# Tuning a nanobody against a putative quinol monooxygenase

The starting design was a nanobody (VHH) modelled against a putative quinol monooxygenase from Pontibacter, with CDR2 lying against the target's helices and CDR3 running along a strand. Structures and outcomes alike came from computational prediction, and nothing was measured.

Target sequence: MLYIIGIIKIQSEAIETLLALFEPLVSATRLEPGCHRYEVHRTTSDPAVFIMMEEFQSEEDFQAHSQSEHFQKFASSIQPLLAEPLQIYITQQIF

Starting nanobody, numbered sequentially: QVQLVESGGGSVQAGGSLRLSCAASGYTSSIGTIGWFRQAPGKEREGVAALTSIIGIPYYADSVKGRFTVSLDNAKNTVYLQMNSLKPEDTALYYCAALRSFNLLEFMRGEVDYWGQGTQVTVSA

This is the structural model for those sequences.
């Protein structure tokens, strides 16, 4: 099981655009056979900061996700809207 | 260990283009983030462009957005920087760099594990 935390800080004027982009991304990703968890959380302290909480069966399943049409469409759309570089953590459960 | 070897630097007139290459060798499976820095004379080294090897979302410094494109060929372990519409302000020593994590924010701050030797880019007015 591959556990992923992603942190997205978006330009404040692009928040509504990002919210609209999340909907088809999440819907399609949850249909992927290797996807066990795919959630978008917004921080309570900064409305422009979003945290992705993801679980994939394997690295191969995450690779397939990253190359999917729905992910590539999302990625190309948000790239110019980022307020800062992405932070991505690949983790394993220890407790 | 990872070794990074840059090539493609040179001199060009303003408005011209150059393509930099960085070949990675050694324990390249450990590279999570790879990209480019530059240092102009008398200035601090600054992050230019980077991407992660696992997700294809690049990040660019504001000064190069729309003019520079970073890309990665995983099969060749080679990262490229396509530099278009070059300006004299782009004159700098350009470094390839790599970070074992997938954290573009850490990378752009200069918190990297491996540096190349650098390749000079000179843009004439």
């Amino acid at each position: 099981m591959l556990y992923i935390i992603g942190i997205i800080k978006i330009q404040s004027e692009a928040i509504e655009t990002l919210l609209a982009l999340f909907e088809p991304l999440v819907s399609a990703t949850r249909l992927e056979p290797g996807c066990h968890r795919y959630e978008v959380h917004r921080t309570t302290s900064d409305p422009a900061v979003f945290i992705m909480m993801e679980e994939f069966q394997s690295e191969e399943d995450f690779q397939a996700h990253s190359q999917s049409e729905h992910f590539q469409k999302f990625a190309s759309s948000i790239q110019p809207l980022l307020a800062e570089p992405l932070q991505i953590y690949i983790t394993q459960q220890i407790f | 260990q990872v070794q990074l070897v840059e090539s493609g630097g040179g001199s060009v007139q303003a408005g011209g283009s150059l393509r930099l290459s960085c070949a990675a060798s050694g324990y390249t499976s450990s590279i999570g983030t790879i990209g480019w820095f530059r240092q102009a004379p008398g200035k601090e080294r600054e992050g230019v462009a980077a991407l992660t090897s696992i997700i294809g979302i690049p990040y660019y410094a504001d000064s190069v957005k729309g003019r520079f494109t970073v890309s990665l060929d995983n099969a060749k372990n080679t990262v490229y920087l396509q530099m278009n519409s070059l300006k004299p302000e782009d004159t700098a020593l350009y470094y390839c760099a790599a970070l074992r994590s997938f954290n573009l924010l850490e990378f752009m701050r200069g918190e990297v594990d491996y540096w190349g030797q650098g390749t000079q880019v000179t843009v004439s007015a």

In CDR2, Ile54, Ile55 and Ile57 covered a largely hydrophobic patch that included the target's Phe62, Phe71, Ala75, Leu86 and Ile88. The binder's Tyr59 rested on the target loop from Leu82 to Pro85. CDR3 followed the target from Pro85 to Ile90, with the binder's Leu104 and Leu105 hydrogen bonding, backbone to backbone, with the target's Leu86.

Each variant was built on and compared with the best design so far, called the template. All changes were in the binder.

## 1. I55V

With I55V, predicted binding improved over the starting design. Valine touched the same target residues as isoleucine: Phe62, Phe71 and Ile88. The smaller branched side chain may have fitted more comfortably, though the contacts did not show why. This became the template.

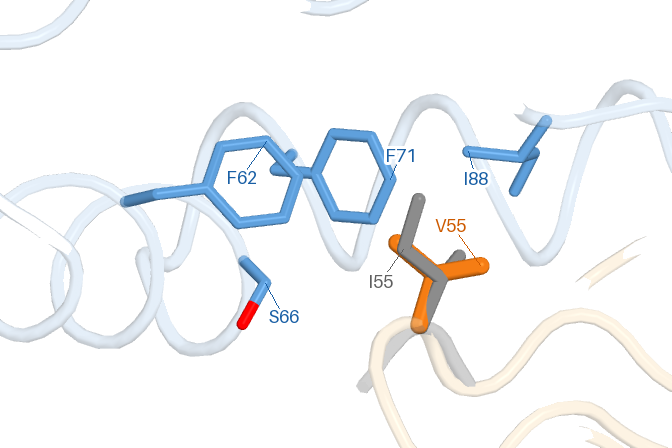
I55V beside target Phe62, Ser66, Phe71 and Ile88, with the old side chain gray, the new one orange and target residues blue. Only one of the repeated predictions is pictured each time, with dashes for its possible hydrogen bonds; the discussion ignores those that don't recur across predictions.

## 2. V55Y + Y59R

V55Y + Y59R was probably a much worse binder, and the model could not place it reliably. Tyrosine may have been too large for Val55's spot against the target's Phe62 and Phe71, while arginine removed the ring resting on its Leu82, Glu84 and Pro85. Either could have been responsible, and neither was kept.

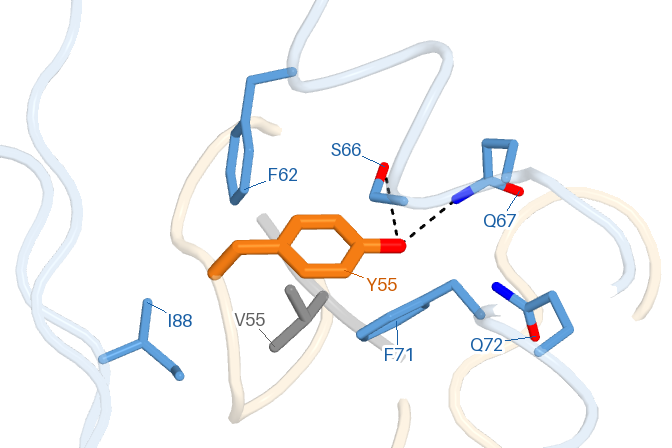
V55Y with target Phe62, Ser66, Phe71 and Ile88.

## 3. F102Y + M108W

F102Y + M108W likely favored complex formation. Like phenylalanine, Tyr102 lay against the target's Ile88 and Ile90 and shared a backbone hydrogen bond with Ile88. Trp108 took over methionine's contact with the target's Pro85. Aromatic rings often stack well on proline, but neither change was tried alone, so the credit belonged to the pair. Both joined the template.

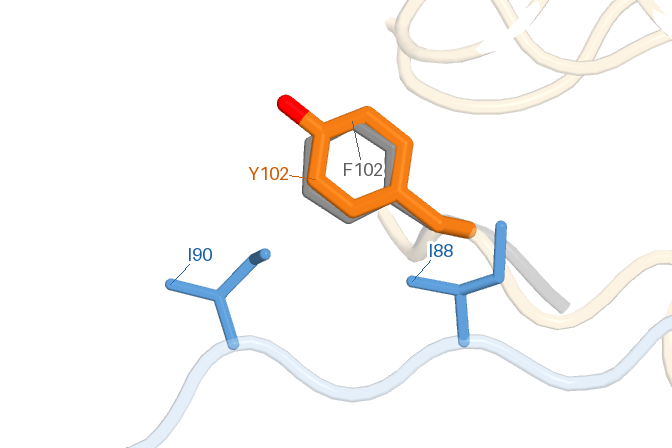
F102Y next to target Ile88 and Ile90.

## 4. N103H + L105H

N103H + L105H was likely a major setback, with no dependable binding arrangement. In the template, Asn103 hydrogen bonded to the target's Gln87 and Tyr89, and Leu105 nestled against its Glu84, Pro85 and Gln87. Rigid, polar histidine rings may have suited neither role. The template stayed.

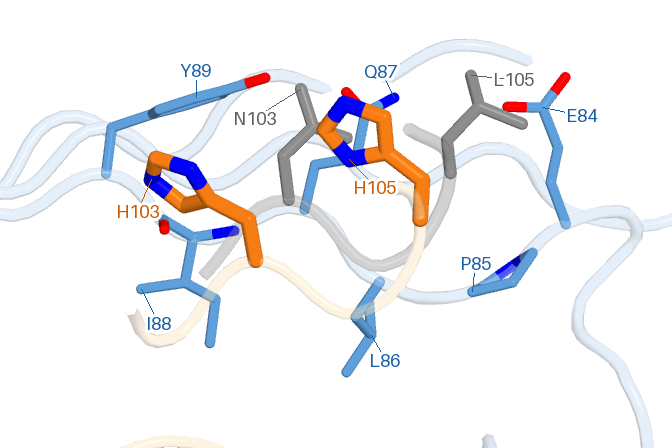
N103H + L105H along the target from Glu84 to Tyr89.

## 5. T52D

Predicted binding was enhanced by T52D. Threonine and aspartate both only grazed the target's Ile88, so direct contacts did not explain the gain. An effect on CDR2's shape or charge was possible. Asp52 was carried forward.

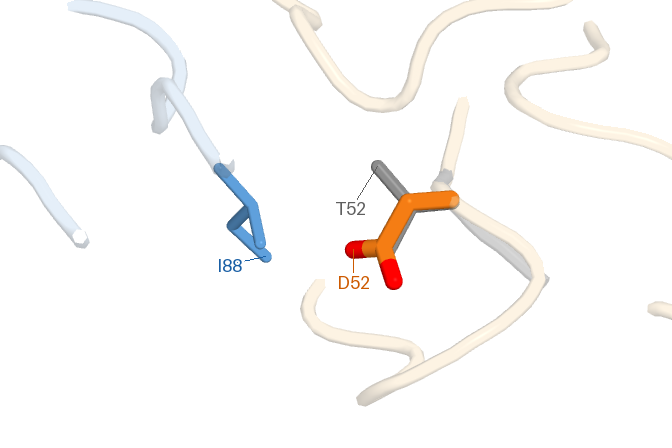
T52D near target Ile88.

## 6. Y102R

With Y102R, modelled binding deteriorated sharply. Arginine still reached the target's Ile90 but lost both the packing and the backbone bond with Ile88. Elsewhere, the binder's Ile54 left Ile88, Val55 left Phe62, and Asn103 lost its bond to Gln87. A flexible, charged side chain was apparently a poor cover for the target's isoleucines, and tyrosine was retained.

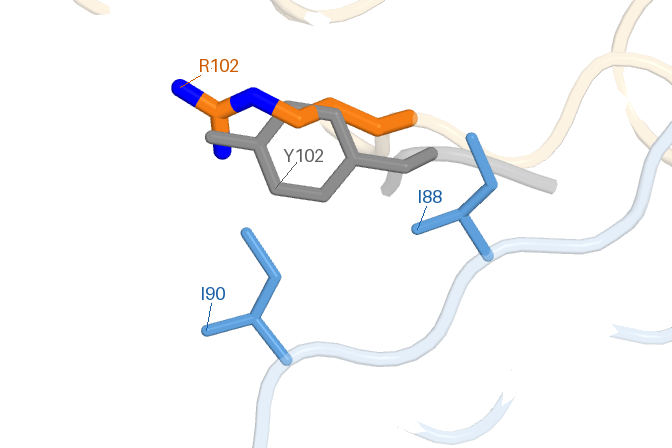
Y102R beside target Ile88 and Ile90.

## 7. I57Y + N103I

I57Y + N103I probably bound far less well, and its placement was uncertain. Tyrosine may have crowded the space Ile57 filled among the target's Ala75, Gln79 and Leu86. At 103, isoleucine could not supply asparagine's side-chain hydrogen bonds. The effects could not be separated, and both changes were dropped.

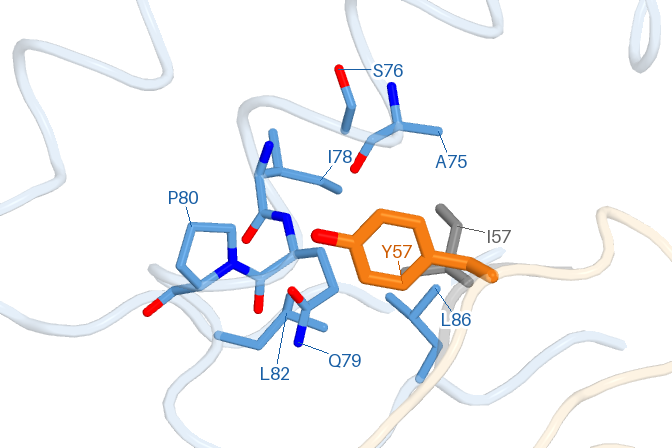
I57Y, laid onto the earlier design's pose, with target Ala75, Ile78, Gln79 and Leu86.

## 8. N103Y + L105H

N103Y + L105H likely disfavored complex formation strongly, yielding no trustworthy complex. Tyrosine at 103 thus fared no better than histidine had in variant 4. Both variants carried His105, however, so the damage could not be pinned on position 103. The template was unchanged.

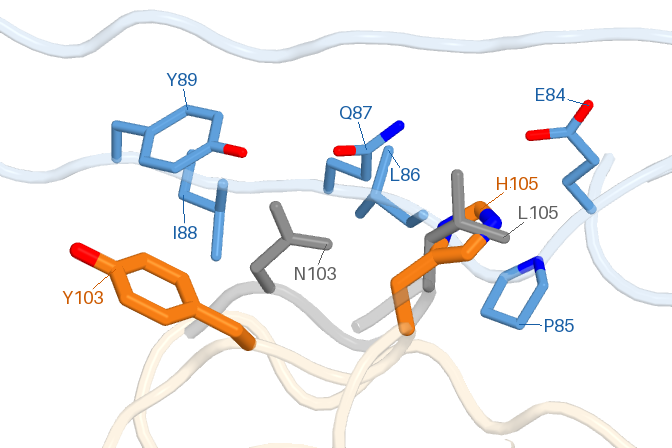
N103Y + L105H facing the target from Glu84 to Tyr89.

## 9. L105M

L105M was likely a setback. Methionine kept leucine's contacts with the target's Glu84, Pro85 and Gln87, along with the backbone bond to Leu86. However, the binder's Tyr102 lost its backbone bond to the target's Ile88. Branched leucine may have held CDR3 against the strand more firmly, and it stayed.

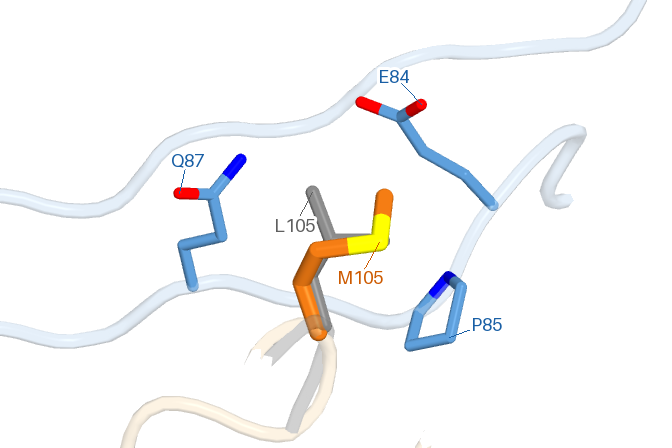
L105M against target Glu84, Pro85 and Gln87.

## 10. V55W + Y102I

Predicted binding was greatly diminished by V55W + Y102I, and no convincing docking emerged. Tryptophan may have overfilled the site by the target's Phe62 and Phe71, while isoleucine removed the broad ring covering its Ile88 and Ile90. As in variant 2, the large residue at 55 came with another change, leaving crowding unproven. Neither change was kept.

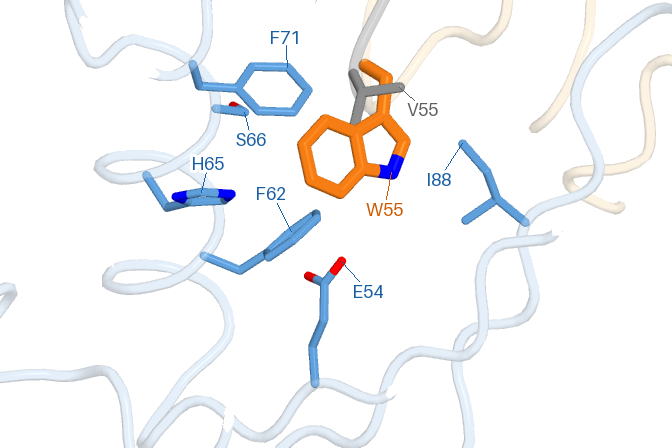
V55W, laid onto the earlier design's pose, with target Phe62, His65, Phe71 and Ile88.

## 11. N103S

With N103S, predicted binding fell below the template's. Serine touched the target's Gln87 and Tyr89 but hydrogen bonded to neither. This single change suggested that polarity was not enough, and that the reach and geometry of asparagine's amide mattered. Asn103 remained.

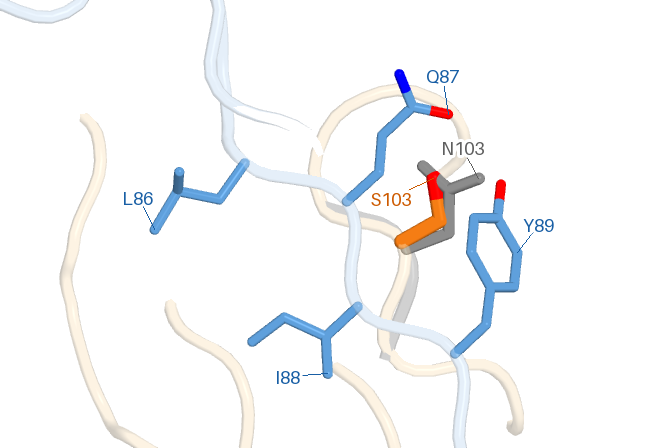
N103S beside target Leu86, Gln87, Ile88 and Tyr89.

## 12. Y59M

Y59M was probably a far weaker binder, which the model could not position with confidence. In the template, Tyr59 lay across the target's Leu82, Glu84 and Pro85 and hydrogen bonded to the backbone of its Ala83. Methionine offered neither a flat ring nor a hydroxyl, which plausibly cost the grip on this loop. Tyrosine stayed.

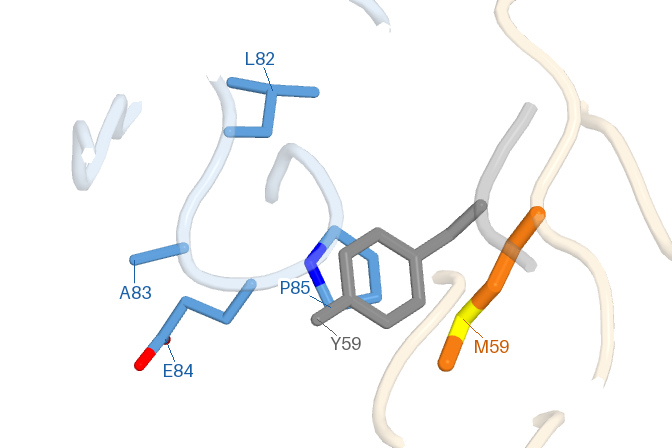
Y59M at the target loop from Leu82 to Pro85.

## 13. L105F

L105F was predicted to disfavor complex formation heavily. Phenylalanine kept only the contact with the target's Gln87, losing Glu84, Pro85 and the backbone bond to Leu86. The bond between the binder's Tyr102 and the target's Ile88 also disappeared. The ring seemed to fit poorly enough to loosen CDR3 from the strand, and it was not adopted.

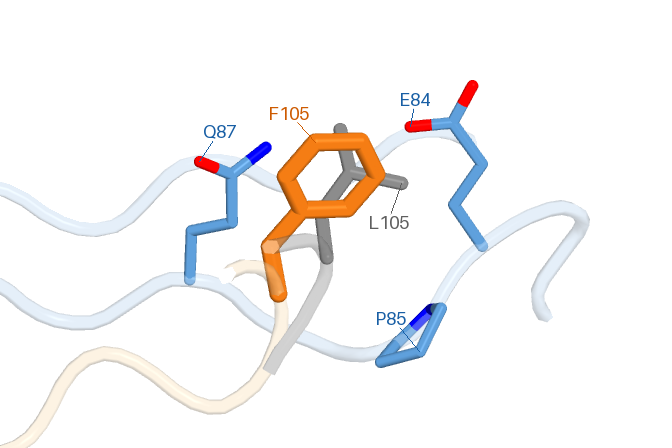
L105F with target Glu84, Pro85 and Gln87.

## 14. I57A

I57A was likely a large step backward. Isoleucine had reached the target's Ala75, Gln79 and Leu86, whereas alanine only brushed Ala75. The binder's Ile54 also left Ile88, Val55 left Phe62, and Tyr102 lost its backbone bond to Ile88. The bulk of Ile57 apparently helped seat both loops, and it was retained.

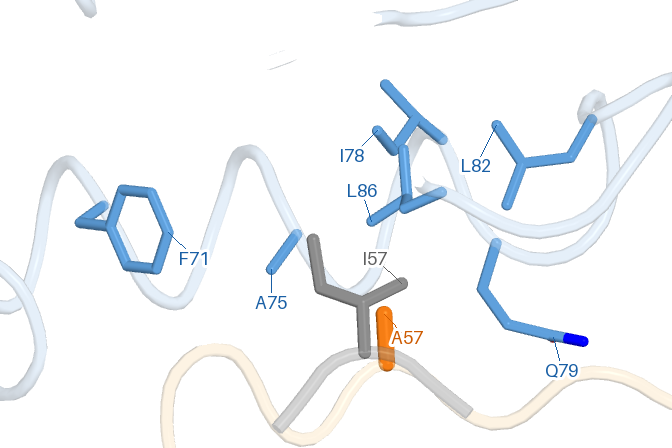
I57A among target Ala75, Ile78, Gln79 and Leu86.

## 15. I54Y + N103L

Expected binding was much reduced by I54Y + N103L. Tyr54 kept the target's Phe62 and Ile90 but traded Ile88 for Glu59. Leu103 touched the target's Tyr89 without asparagine's hydrogen bonds. Although the binder's Tyr59 gained contact with Ala83, its Tyr102 came off Ile88 entirely and Leu104 lost its backbone bond to Leu86. Either change could have disturbed the strand pairing, and both were discarded.

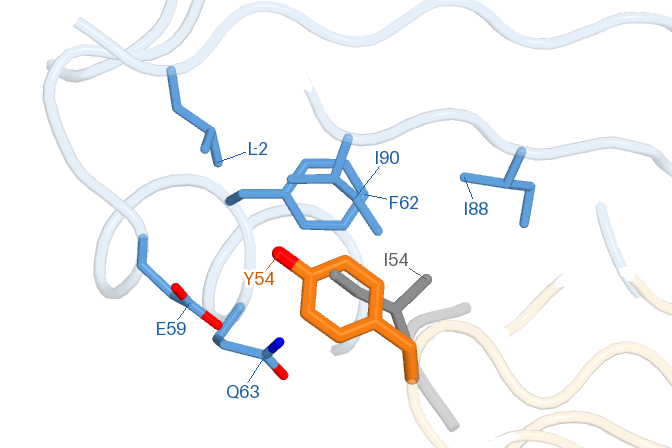
I54Y near target Glu59, Phe62, Ile88 and Ile90.

## 16. I54L + P58R

With I54L + P58R, modelled binding deteriorated substantially. Leu54 retained the target's Phe62 and Ile90 but missed Ile88. At 58, proline's packing against the target's Gln79 gave way to a backbone hydrogen bond, and the binder's Asn103 lost its bond to Gln87. Altered branching at 54 or lost rigidity at 58 could have been the cause. The template stood.

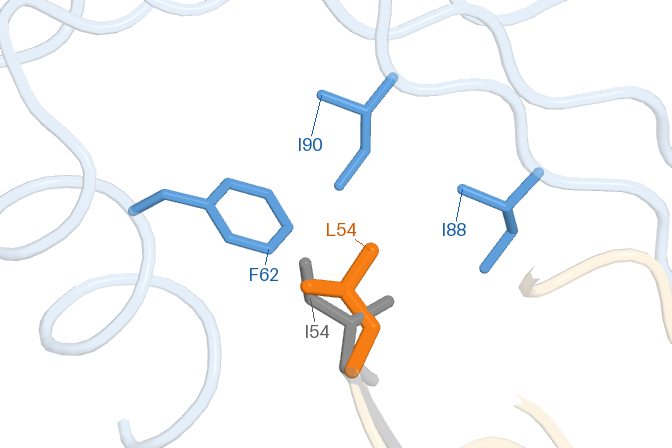
I54L with target Phe62, Ile88 and Ile90.

## The best design and what the target wants

The best design was variant 5, carrying T52D + I55V + F102Y + M108W. It was predicted to bind far better than the start, with a confidently modelled interface.

Final nanobody: QVQLVESGGGSVQAGGSLRLSCAASGYTSSIGTIGWFRQAPGKEREGVAALDSIVGIPYYADSVKGRFTVSLDNAKNTVYLQMNSLKPEDTALYYCAALRSYNLLEFWRGEVDYWGQGTQVTVSA

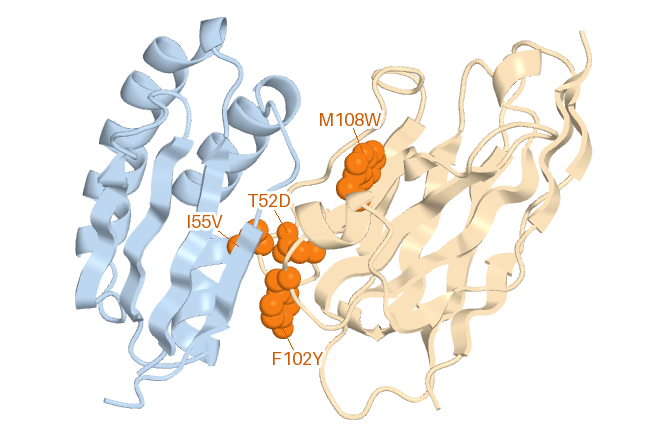
The whole final complex, with the target pale blue, the binder pale orange and side chains differing from the start as orange spheres.

In CDR2, the predictions favored branched aliphatic side chains on the hydrophobic patch: Ile54 and Val55 against the target's Phe62 and Ile88, and Ile57 against its Ala75, Gln79 and Leu86. The binder's Tyr59 gripped the neighbouring loop with packing and a hydrogen bond. Asp52 was also preferred, for unclear reasons.

In CDR3, they favored preserving the backbone bonds from Tyr102 to the target's Ile88 and from Leu104 and Leu105 to its Leu86. The preferred side chains were an aromatic at 102, asparagine at 103 to bond with the target's Gln87 and Tyr89, and leucine at 105. Trp108 on the target's Pro85 was supported only together with Tyr102.

Single changes argued against alanine at 57, methionine at 59, arginine at 102, serine at 103, and methionine or phenylalanine at 105. Large aromatics at 54, 55 and 57 also looked best avoided, though they were tried only alongside other changes.